Q: What is the target, and which part of it does the binder face?

A: The target is the head completion nuclease, a bacteriophage protein, and the sequence shown may be only one domain of it. The site combines three surfaces. Helices supply Ser39, Lys42, Phe43, Tyr46 and the stretch Ser137 to Phe139. Strands supply Arg81, Ile84, Phe86 and Gln130 to Leu134. Loops add Ser47, Pro48, Ser49, Asn82, Ser135 and Ser141. It is largely greasy and aromatic, with positive charge at Lys42 and Arg81.

Q: These are the two starting chains, the second being a minibinder of 69 residues.
Target: MKFKQGIYIPKNPEKYIHSYTKMNEHTEYPVYRSSWELSFFKFCDYSPSITKWSSEPVGIKYFNPVKKRQSTYYPDAMIIRNDITFLIEIKPKSQLPGSNSKSSYDKLSAAVNEAKYNAAKSYCEANNMQFIILSDSFFKS
Starting binder: QVYFAGGNDDSPLAIYASFLMHQEVLKNPGIDYETAKEKVKKLFKEEGLDNLPPEIKKEIFDNLKLYYQ

Folding the sequences together gives this model.
């Protein structure tokens, strides 16, 4: 079983903030697309320190250096932990800026991701939030 | 207001460590708090998280305790 996809029904629905995304317009509950996402949603739902959370909460405009035009980035999640709001991006380590990857695909993805993350950092600063990137290499089963 | 302005809290590491603790609990059903606490301490040492600020570690282990109440 390589992954599960489905709707996560929160145990604590009052903690979940319903939001619209490019992929989840009109959906009431978050959709997970991997066992890692399901585990992260459960973490948000169960953790006493997290009072609010959402999946794909906001679109952030950035200049795409590969497409040479403005594009929109949707971070993977938002959480409120101990009264501080965080935007969360989940990304394989090989696609992060400064990775050891030698793949041309990964290098182009890293360049786009750097532009996204700089825009996300600016968005968070302007909105009293903190931007966090969580690598899947930190989350071993 | 930016979370890290001179604070004692390393938010990326705190969130990551809390998530690791959560996963460790889910992987080990049926154990008691003291056993879980030692497993999480070992995991944090292995991941290089044993030097987190004391306030952050306290929060994580207080939250761990709640899984066993």
């Amino acid at each position: 079983m390589k992954f599960k996809q489905g709707i996560y029904i929160p145990k604590n629905p009052e903690k979940y903030i319903h939001s619209y995304t490019k992929m989840n317009e009109h959906t009431e509950y978050p959709v997970y697309r991997s066992s890692w996402e399901l585990s992260f949603f459960k973490f948000c739902d169960y953790s006493p320190s997290i009072t609010k959370w959402s999946s794909e909460p906001v679109g952030i405009k950035y200049f795409n250096p590969v497409k040479k035009r403005q594009s929109t980035y949707y971070p993977d999640a938002m959480i409120i932990r101990n009264d501080i709001t965080f935007l969360i991006e989940i990304k394989p380590k090989s696609q992060l800026p400064g990775s050891n990857s030698k793949s041309s695909y990964d290098k182009l993805s890293a360049a786009v991701n750097e532009a996204k993350y700089n825009a996300a950092k600016s968005y968070c600063e302007a909105n009293n939030m903190q931007f966090i990137i969580l690598s899947d290499s930190f989350f071993k089963s | 207001q930016v979370y890290f302005a001179g604070g004692n809290d390393d938010s990326p590491l705190a969130i990551y460590a809390s998530f690791l603790m959560h996963q460790e609990v889910l992987k080990n059903p049926g154990i008691d708090y003291e056993t879980a606490k030692e497993k999480v301490k070992k995991l944090f040492k292995e991941e290089g998280l044993d030097n987190l600020p004391p306030e952050i570690k306290k929060e994580i282990f207080d939250n761990l305790k709640l899984y066993y109440q």
How does that binder sit on the site, and how firm is the evidence?

A: Its first helix carries Ile15, Tyr16, Phe19 and His22 across the target's aromatic patch. Its third helix brings Glu59 to Arg81, and Asn63 and Leu66 to Pro48. All of this is computed: the structures and binding effects are plausible predictions, not measurements. This binder is the first reference.

Q: Take tyrosine 16 to valine with glutamine 23 to leucine, both on helix 1. What happens?

A: The design ranks lower, so the reference stays. In the reference, Tyr16 lies against the target's Phe138 and Phe139, and its side chain hydrogen-bonds to the backbone of Phe138. Gln23 only grazes Ser39, Phe139 and Lys140. The new design settles into no reliable position, so its contacts cannot be read. Valine is smaller and cannot make that hydrogen bond, which may contribute.

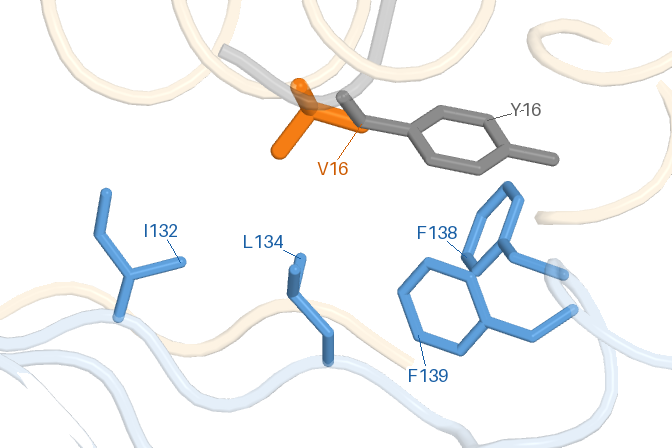
Tyrosine 16 to valine, old side chain gray and new one orange, with the target's Ile132, Leu134, Phe138 and Phe139 in blue. Throughout, dashed lines are the polar contacts of just the one model drawn; some don't hold up in repeat predictions, and the text doesn't count them.

Q: Next, phenylalanine 19 to arginine on helix 1, with glutamate 59 to aspartate on helix 3?

A: This one ranks far lower. Phe19 sits among Trp36, Phe40, Phe43 and Phe139 of the target, while Glu59 forms a salt bridge with Arg81 and hydrogen bonds to Ser49 and Asn82. No trustworthy placement emerges for the pair. A likely factor is that arginine brings charge into an aromatic pocket, though the aspartate may also matter.

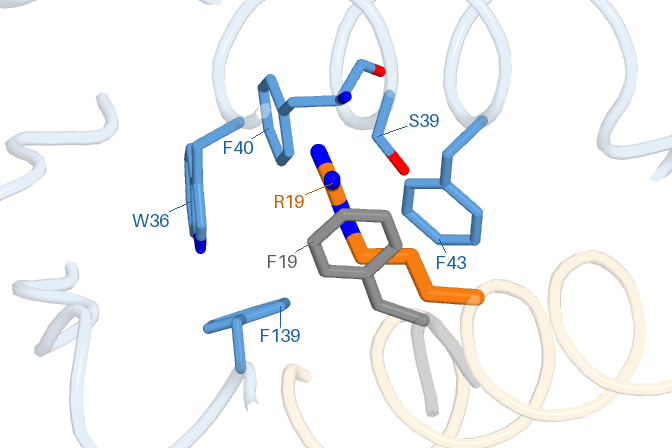
Phenylalanine 19 to arginine, laid onto the earlier design's pose, near the target's Trp36, Ser39, Phe40, Phe43 and Phe139.

Q: And a gentler substitution there, phenylalanine 19 to tyrosine, joined by asparagine 63 to isoleucine on helix 3?

A: Binding is again predicted to weaken by a large margin. Asn63 starts out touching Pro48 and hydrogen-bonding to Ser49, and isoleucine cannot replace that bond. Tyrosine keeps the aromatic ring but adds a polar hydroxyl among greasy neighbours. Either could contribute; with no dependable pose, the two cannot be separated.

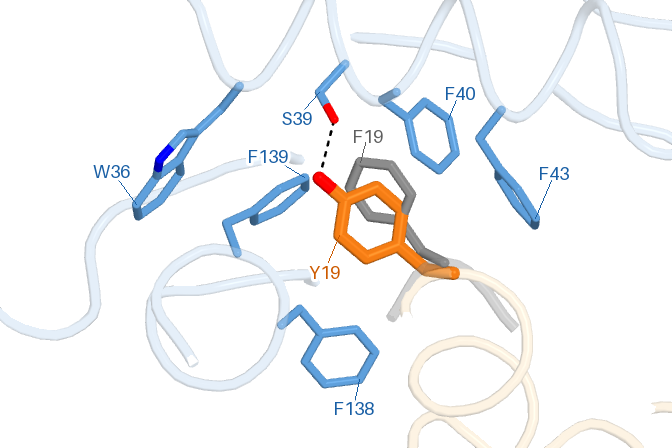
Phenylalanine 19 to tyrosine, with the target's Trp36, Ser39, Phe40, Phe43, Phe138 and Phe139.

Q: With the starting binder still the reference, try glutamate 47 to lysine on helix 2 and leucine 66 to isoleucine on helix 3.

A: The design ranks higher and becomes the reference, so Lys47 and Ile66 are carried forward. The contacts say little about why. Residue 47 has no lasting contact with the target before or after, and residue 66 rests against Pro48 either way. Nothing shows which substitution matters more.

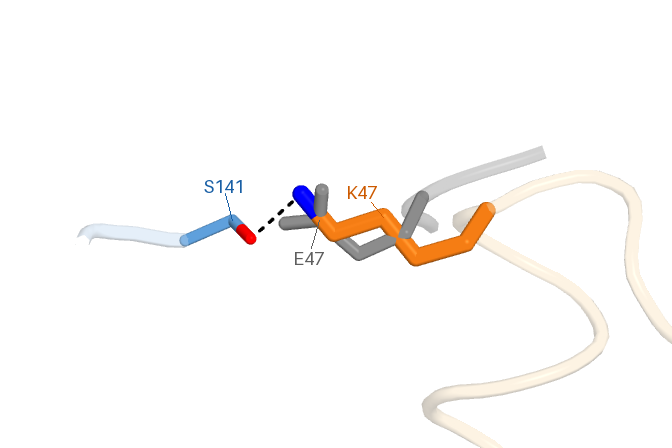
Glutamate 47 to lysine, with the target's Ser141.

Q: On that new reference, what do isoleucine 15 to valine and phenylalanine 19 to tyrosine do, both on helix 1?

A: They are predicted to weaken binding greatly. Ile15 touches Ile79, Arg81 and Phe86 of the target; Phe19 now meets Ser39, Phe40, Phe43 and Phe139. The altered binder has no settled position. Valine offers less greasy surface than isoleucine, and tyrosine again adds polarity, so the loss may be shared.

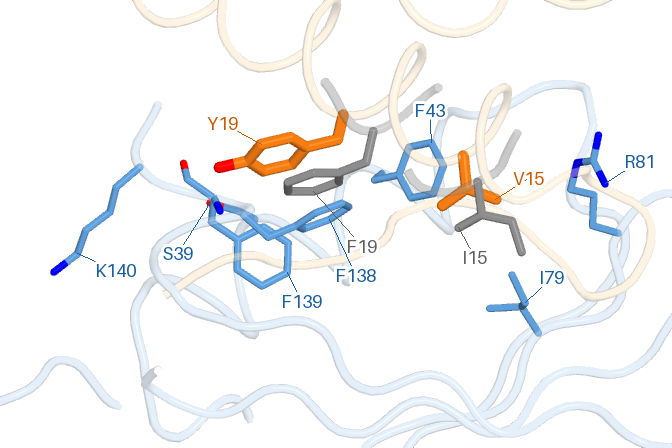
Isoleucine 15 to valine and phenylalanine 19 to tyrosine, laid onto the earlier design's pose, near the target's Ser39, Phe43, Ile79, Arg81, Phe138, Phe139 and Lys140.

Q: Now helix 3 alone: glutamate 59 to asparagine and tyrosine 67 to isoleucine?

A: A steep drop in predicted binding. Asn59 keeps no steady contact with the target, whereas Glu59 had its salt bridge to Arg81 and hydrogen bonds to Ser49 and Asn82. Ile67 actually touches more than Tyr67 did, adding Ser47 and Pro48 to Tyr46. But the binder shifts: Phe19 leaves Phe40, Asn63 leaves Pro48, and the His22 side chain drops its hydrogen bond to the backbone of Phe43. New contacts from Val2 to Phe138 and Ser18 to Arg81 do not make up for this. Asparagine's lack of charge is a plausible cause.

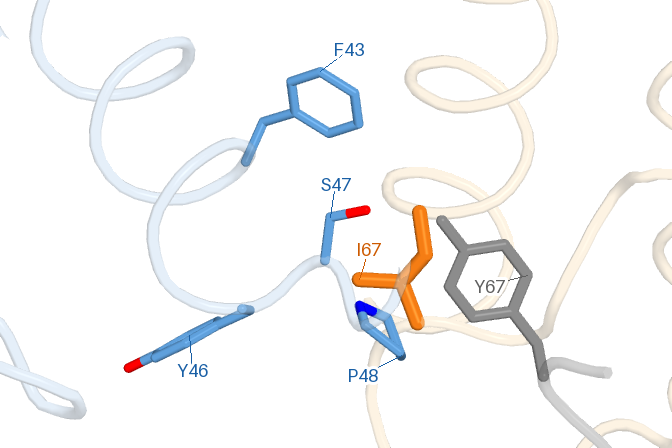
Tyrosine 67 to isoleucine, the old binder laid onto the new pose, with the target's Phe43, Tyr46, Ser47 and Pro48.

Q: Back on helix 1, consider tyrosine 16 to isoleucine with serine 18 to phenylalanine.

A: It ranks far lower, even though both new side chains find partners. Ile16 touches Leu134 and Phe138, where Tyr16 had only Phe138. Phe18 reaches Arg81 as well as Phe43. Val2 also gains Phe138, and the Lys47 side chain hydrogen-bonds to the backbone of Lys140. Against that, Ile15 loses Arg81, and both Glu59 and Asn63 lose their hydrogen bonds to Ser49. Phenylalanine is much larger than serine, and making room for it may disturb these neighbours.

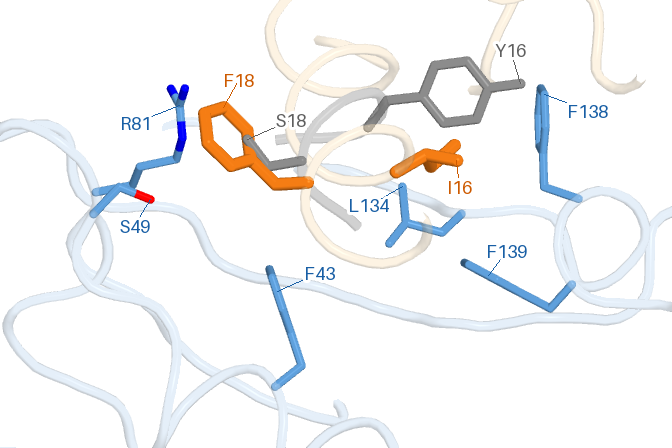
Tyrosine 16 to isoleucine and serine 18 to phenylalanine, with the target's Phe43, Ser49, Arg81, Leu134, Phe138 and Phe139.

Q: What of two lysines away from the main contacts, lysine 27 to leucine on helix 1 and lysine 47 to alanine on helix 2?

A: The design ranks lower, though not drastically. Residue 27 has no steady target contact in either form. Ala47 comes lightly near Phe138, Phe139 and Lys140, where Lys47 had nothing lasting. The one recorded loss is the hydrogen bond from the His22 side chain to the backbone of Phe43. That may play a part, but the contacts do not clearly explain the result.

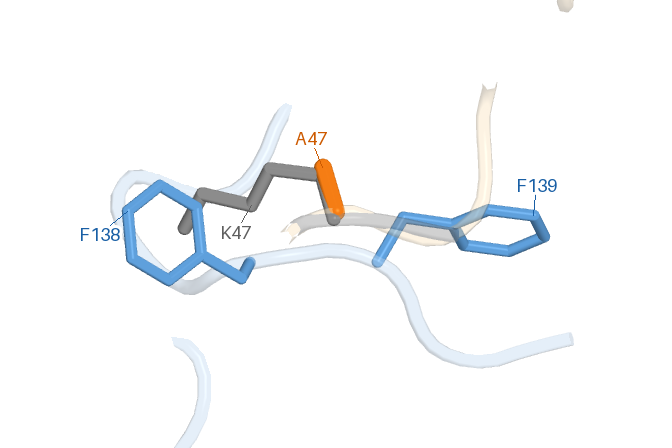
Lysine 47 to alanine, the old binder laid onto the new pose, with the target's Phe138 and Phe139.

Q: Position 16 can also take a charge: tyrosine 16 to glutamate, paired with glutamate 59 to valine on helix 3?

A: Predicted binding falls sharply, and no credible pose remains. Tyr16 had lain against Phe138, and Glu59 had held Arg81. Valine cannot pair with that arginine, a likely contributor, but the effect of Glu16 cannot be told apart from it.

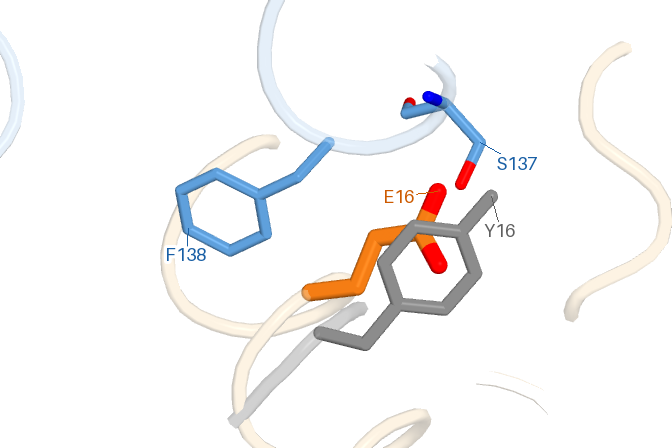
Tyrosine 16 to glutamate, with the target's Ser137 and Phe138.

Q: Phenylalanine 19 to tyrosine once more, this time with leucine 26 to aspartate further along helix 1?

A: Far weaker binding is predicted, and the position of the binder is unresolved. Leu26 had touched Lys42. Aspartate might be expected to attract that lysine, so simple charge does not explain the drop. The added polarity at residue 19, among Ser39, Phe40, Phe43 and Phe139, remains a possible reason.

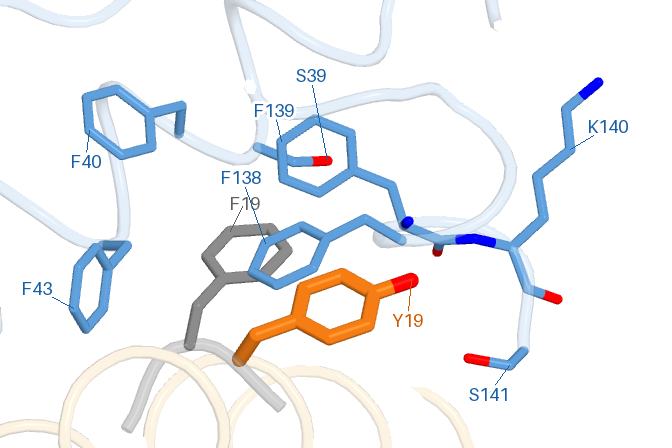
Phenylalanine 19 to tyrosine, laid onto the earlier design's pose, near the target's Ser39, Phe40, Phe43, Phe138, Phe139, Lys140 and Ser141.

Q: Two charges at the start of helix 1: proline 12 to aspartate and isoleucine 15 to lysine?

A: The design ranks far lower. Pro12 had rested on Ile132, and Ile15 on Ile79, Arg81 and Phe86. The prediction finds no firm placement for the charged version. Lysine next to Arg81 sets like charges together, a probable part of the problem, while aspartate puts a charge beside a greasy isoleucine.

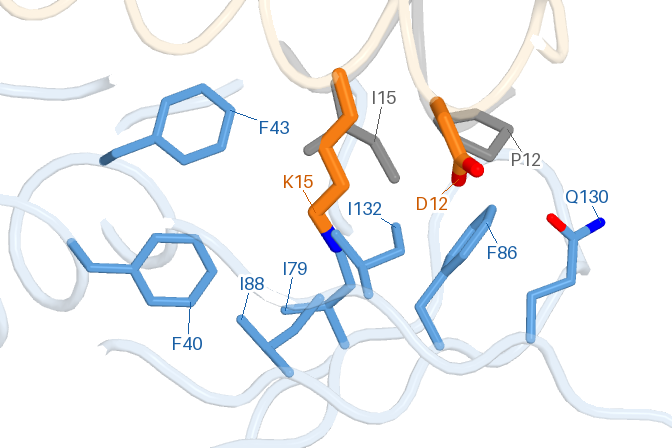
Proline 12 to aspartate and isoleucine 15 to lysine, laid onto the earlier design's pose, near the target's Phe40, Phe43, Ile79, Phe86, Ile88, Gln130 and Ile132.

Q: Glutamine 23 to glutamate on helix 1, with glutamate 59 to aspartate on helix 3?

A: Another large predicted loss, again without a pose that can be relied on. Gln23 had only light contact with Ser39 and Phe139, whereas Glu59 had its salt bridge and two hydrogen bonds. Aspartate keeps the negative charge but is shorter, so it may reach Arg81 less well. The contribution of Glu23 stays unknown.

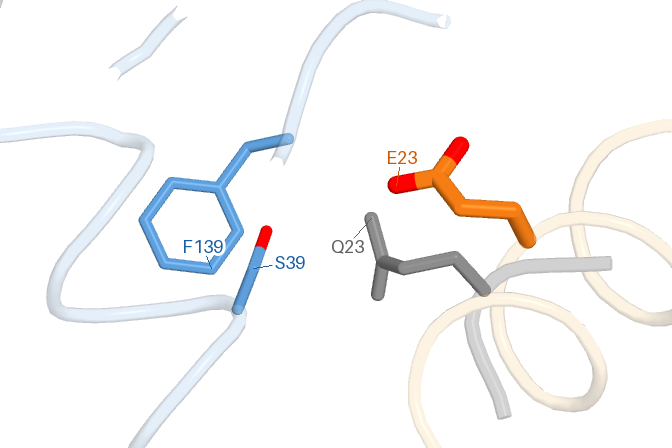
Glutamine 23 to glutamate, laid onto the earlier design's pose, near the target's Ser39 and Phe139.

Q: Histidine 22 to isoleucine on helix 1, together with tyrosine 67 to tryptophan on helix 3?

A: Binding is predicted to be much weaker. His22 touches Lys42, Phe43 and Tyr46, and its side chain hydrogen-bonds to the backbone of Phe43. Ile22 keeps Phe43, adds Ser39 and cannot form that bond, which may be costly. Trp67 holds Tyr46 and gains Lys42. Elsewhere, Phe19 loses Phe43, Glu59 its hydrogen bond to Asn82, and Asn63 its hydrogen bond to Ser49.

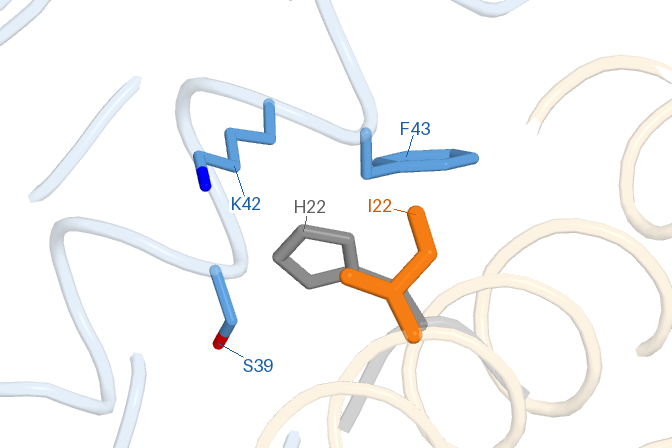
Histidine 22 to isoleucine, the old binder laid onto the new pose, with the target's Ser39, Lys42 and Phe43.

Q: The reference still carries Lys47 and Ile66. Give it tyrosine 16 to arginine and serine 18 to alanine.

A: This design ranks far higher and becomes the reference, so Arg16 and Ala18 are carried forward too. Both keep their predecessors' partners, Phe138 for residue 16 and Phe43 for residue 18. The visible gains lie at the binder's first residues: the Gln1 backbone hydrogen-bonds to Ser137, Tyr3 and Ile133 bond backbone to backbone, and Val2 meets Leu134. Some contacts go: Pro12 with Ile132, Ile15 with Ile79, Phe19 with Phe40. The new backbone bonds probably help, but the two substitutions are not separated.

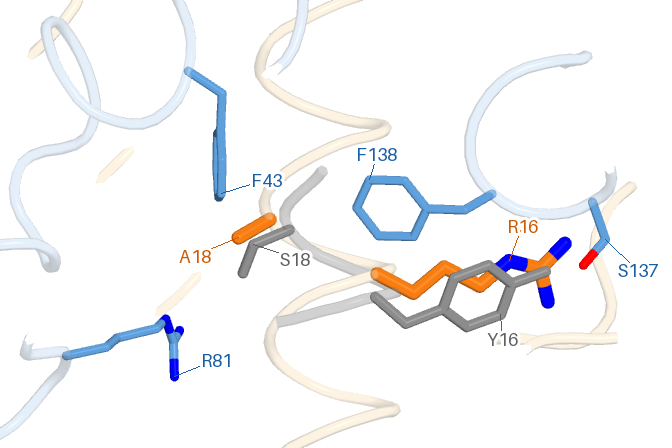
Tyrosine 16 to arginine and serine 18 to alanine, with the target's Phe43, Arg81, Ser137 and Phe138.

Q: On this reference, alanine 14 to glutamate and histidine 22 to leucine, both on helix 1?

A: It ranks far lower, although Glu14 gains a salt bridge with Arg81, which Ala14 had only brushed. Leu22 touches Trp36, Ser39, Phe40 and Phe43, but gives up Lys42, Tyr46 and the hydrogen bond to the backbone of Phe43. The binder sits differently overall. Leucine's inability to replace that bond is one likely reason.

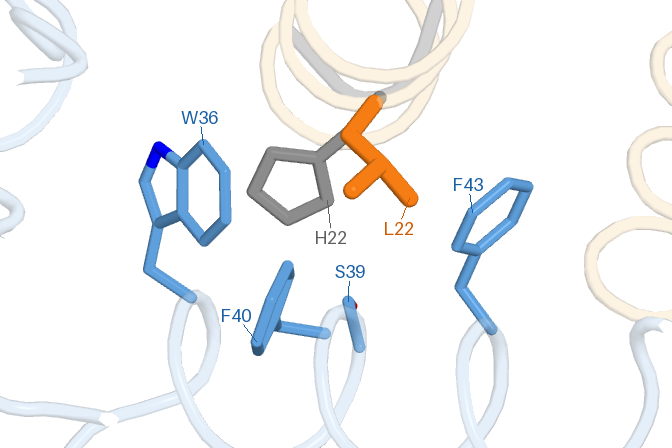
Histidine 22 to leucine, the old binder laid onto the new pose, with the target's Trp36, Ser39, Phe40 and Phe43.

Q: And on helix 3, isoleucine 60 to alanine with asparagine 63 to tryptophan?

A: Predicted binding weakens greatly. Residue 60 has no steady contact with the target in either form. Trp63 touches Pro48, as Asn63 did, and adds Ser49, yet His22 loses Lys42 and Tyr67 loses Tyr46. Tryptophan's bulk may crowd out those neighbours, though the alanine could also contribute.

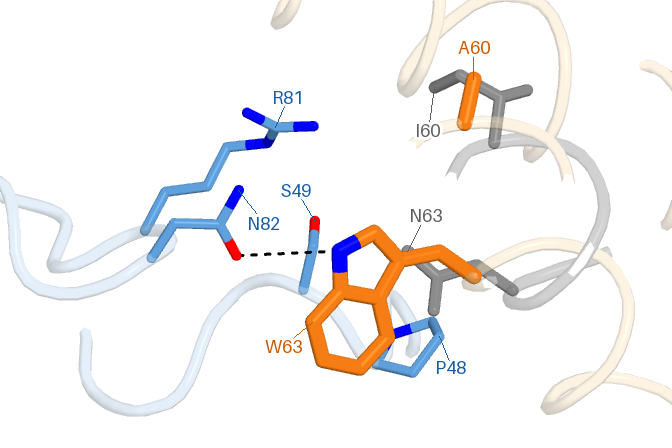
Isoleucine 60 to alanine and asparagine 63 to tryptophan, with the target's Pro48, Ser49, Arg81 and Asn82.

Q: Which design stands as the overall best?

A: The one carrying Arg16, Ala18, Lys47 and Ile66, predicted to bind far more strongly than the starting binder.
Best binder: QVYFAGGNDDSPLAIRAAFLMHQEVLKNPGIDYETAKEKVKKLFKEKGLDNLPPEIKKEIFDNLKIYYQ

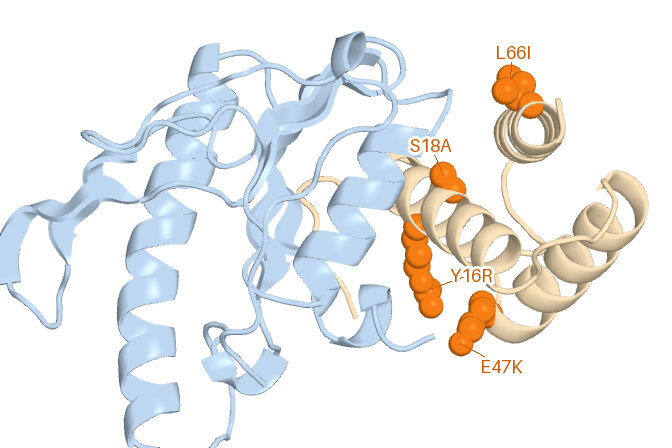
The whole final complex, target pale blue and binder pale orange, with the side chains that differ from the start as orange spheres.

Q: What, then, does this target want from a binder?

A: The predictions favor a greasy, aromatic residue at position 19, facing Phe43 and Phe139. Tyrosine, in three different pairings, and arginine both come with large losses. Position 15 appears to want a greasy side chain against Phe86; valine and lysine both accompany sharp drops. At position 22, histidine is favored, since it both touches Phe43 and hydrogen-bonds to its backbone. Isoleucine and leucine manage only the first.

At position 59, the predictions favor glutamate for Arg81 and Asn82. Aspartate, asparagine and valine all appear in much weaker designs. Position 16, against Phe138, seems to suit a long side chain with a positive end: arginine appears in the best design, while valine, isoleucine and glutamate rank below tyrosine. Position 18 looks best kept small beside Phe43, as alanine rather than phenylalanine. Around Pro48, asparagine 63 and isoleucine 66 are a workable set, and bulk or grease at 63 is disfavored. Backbone bonds from the binder's first residues to Ser137 and Ile133 also look worth keeping.

What to avoid is polarity or charge in the aromatic patch, positive charge beside Arg81, and trading a hydrogen bond for mere contact. Several losing designs gain contacts, so contact alone is a poor guide. Every substitution here came with a partner, so each lesson about a single position remains an inference.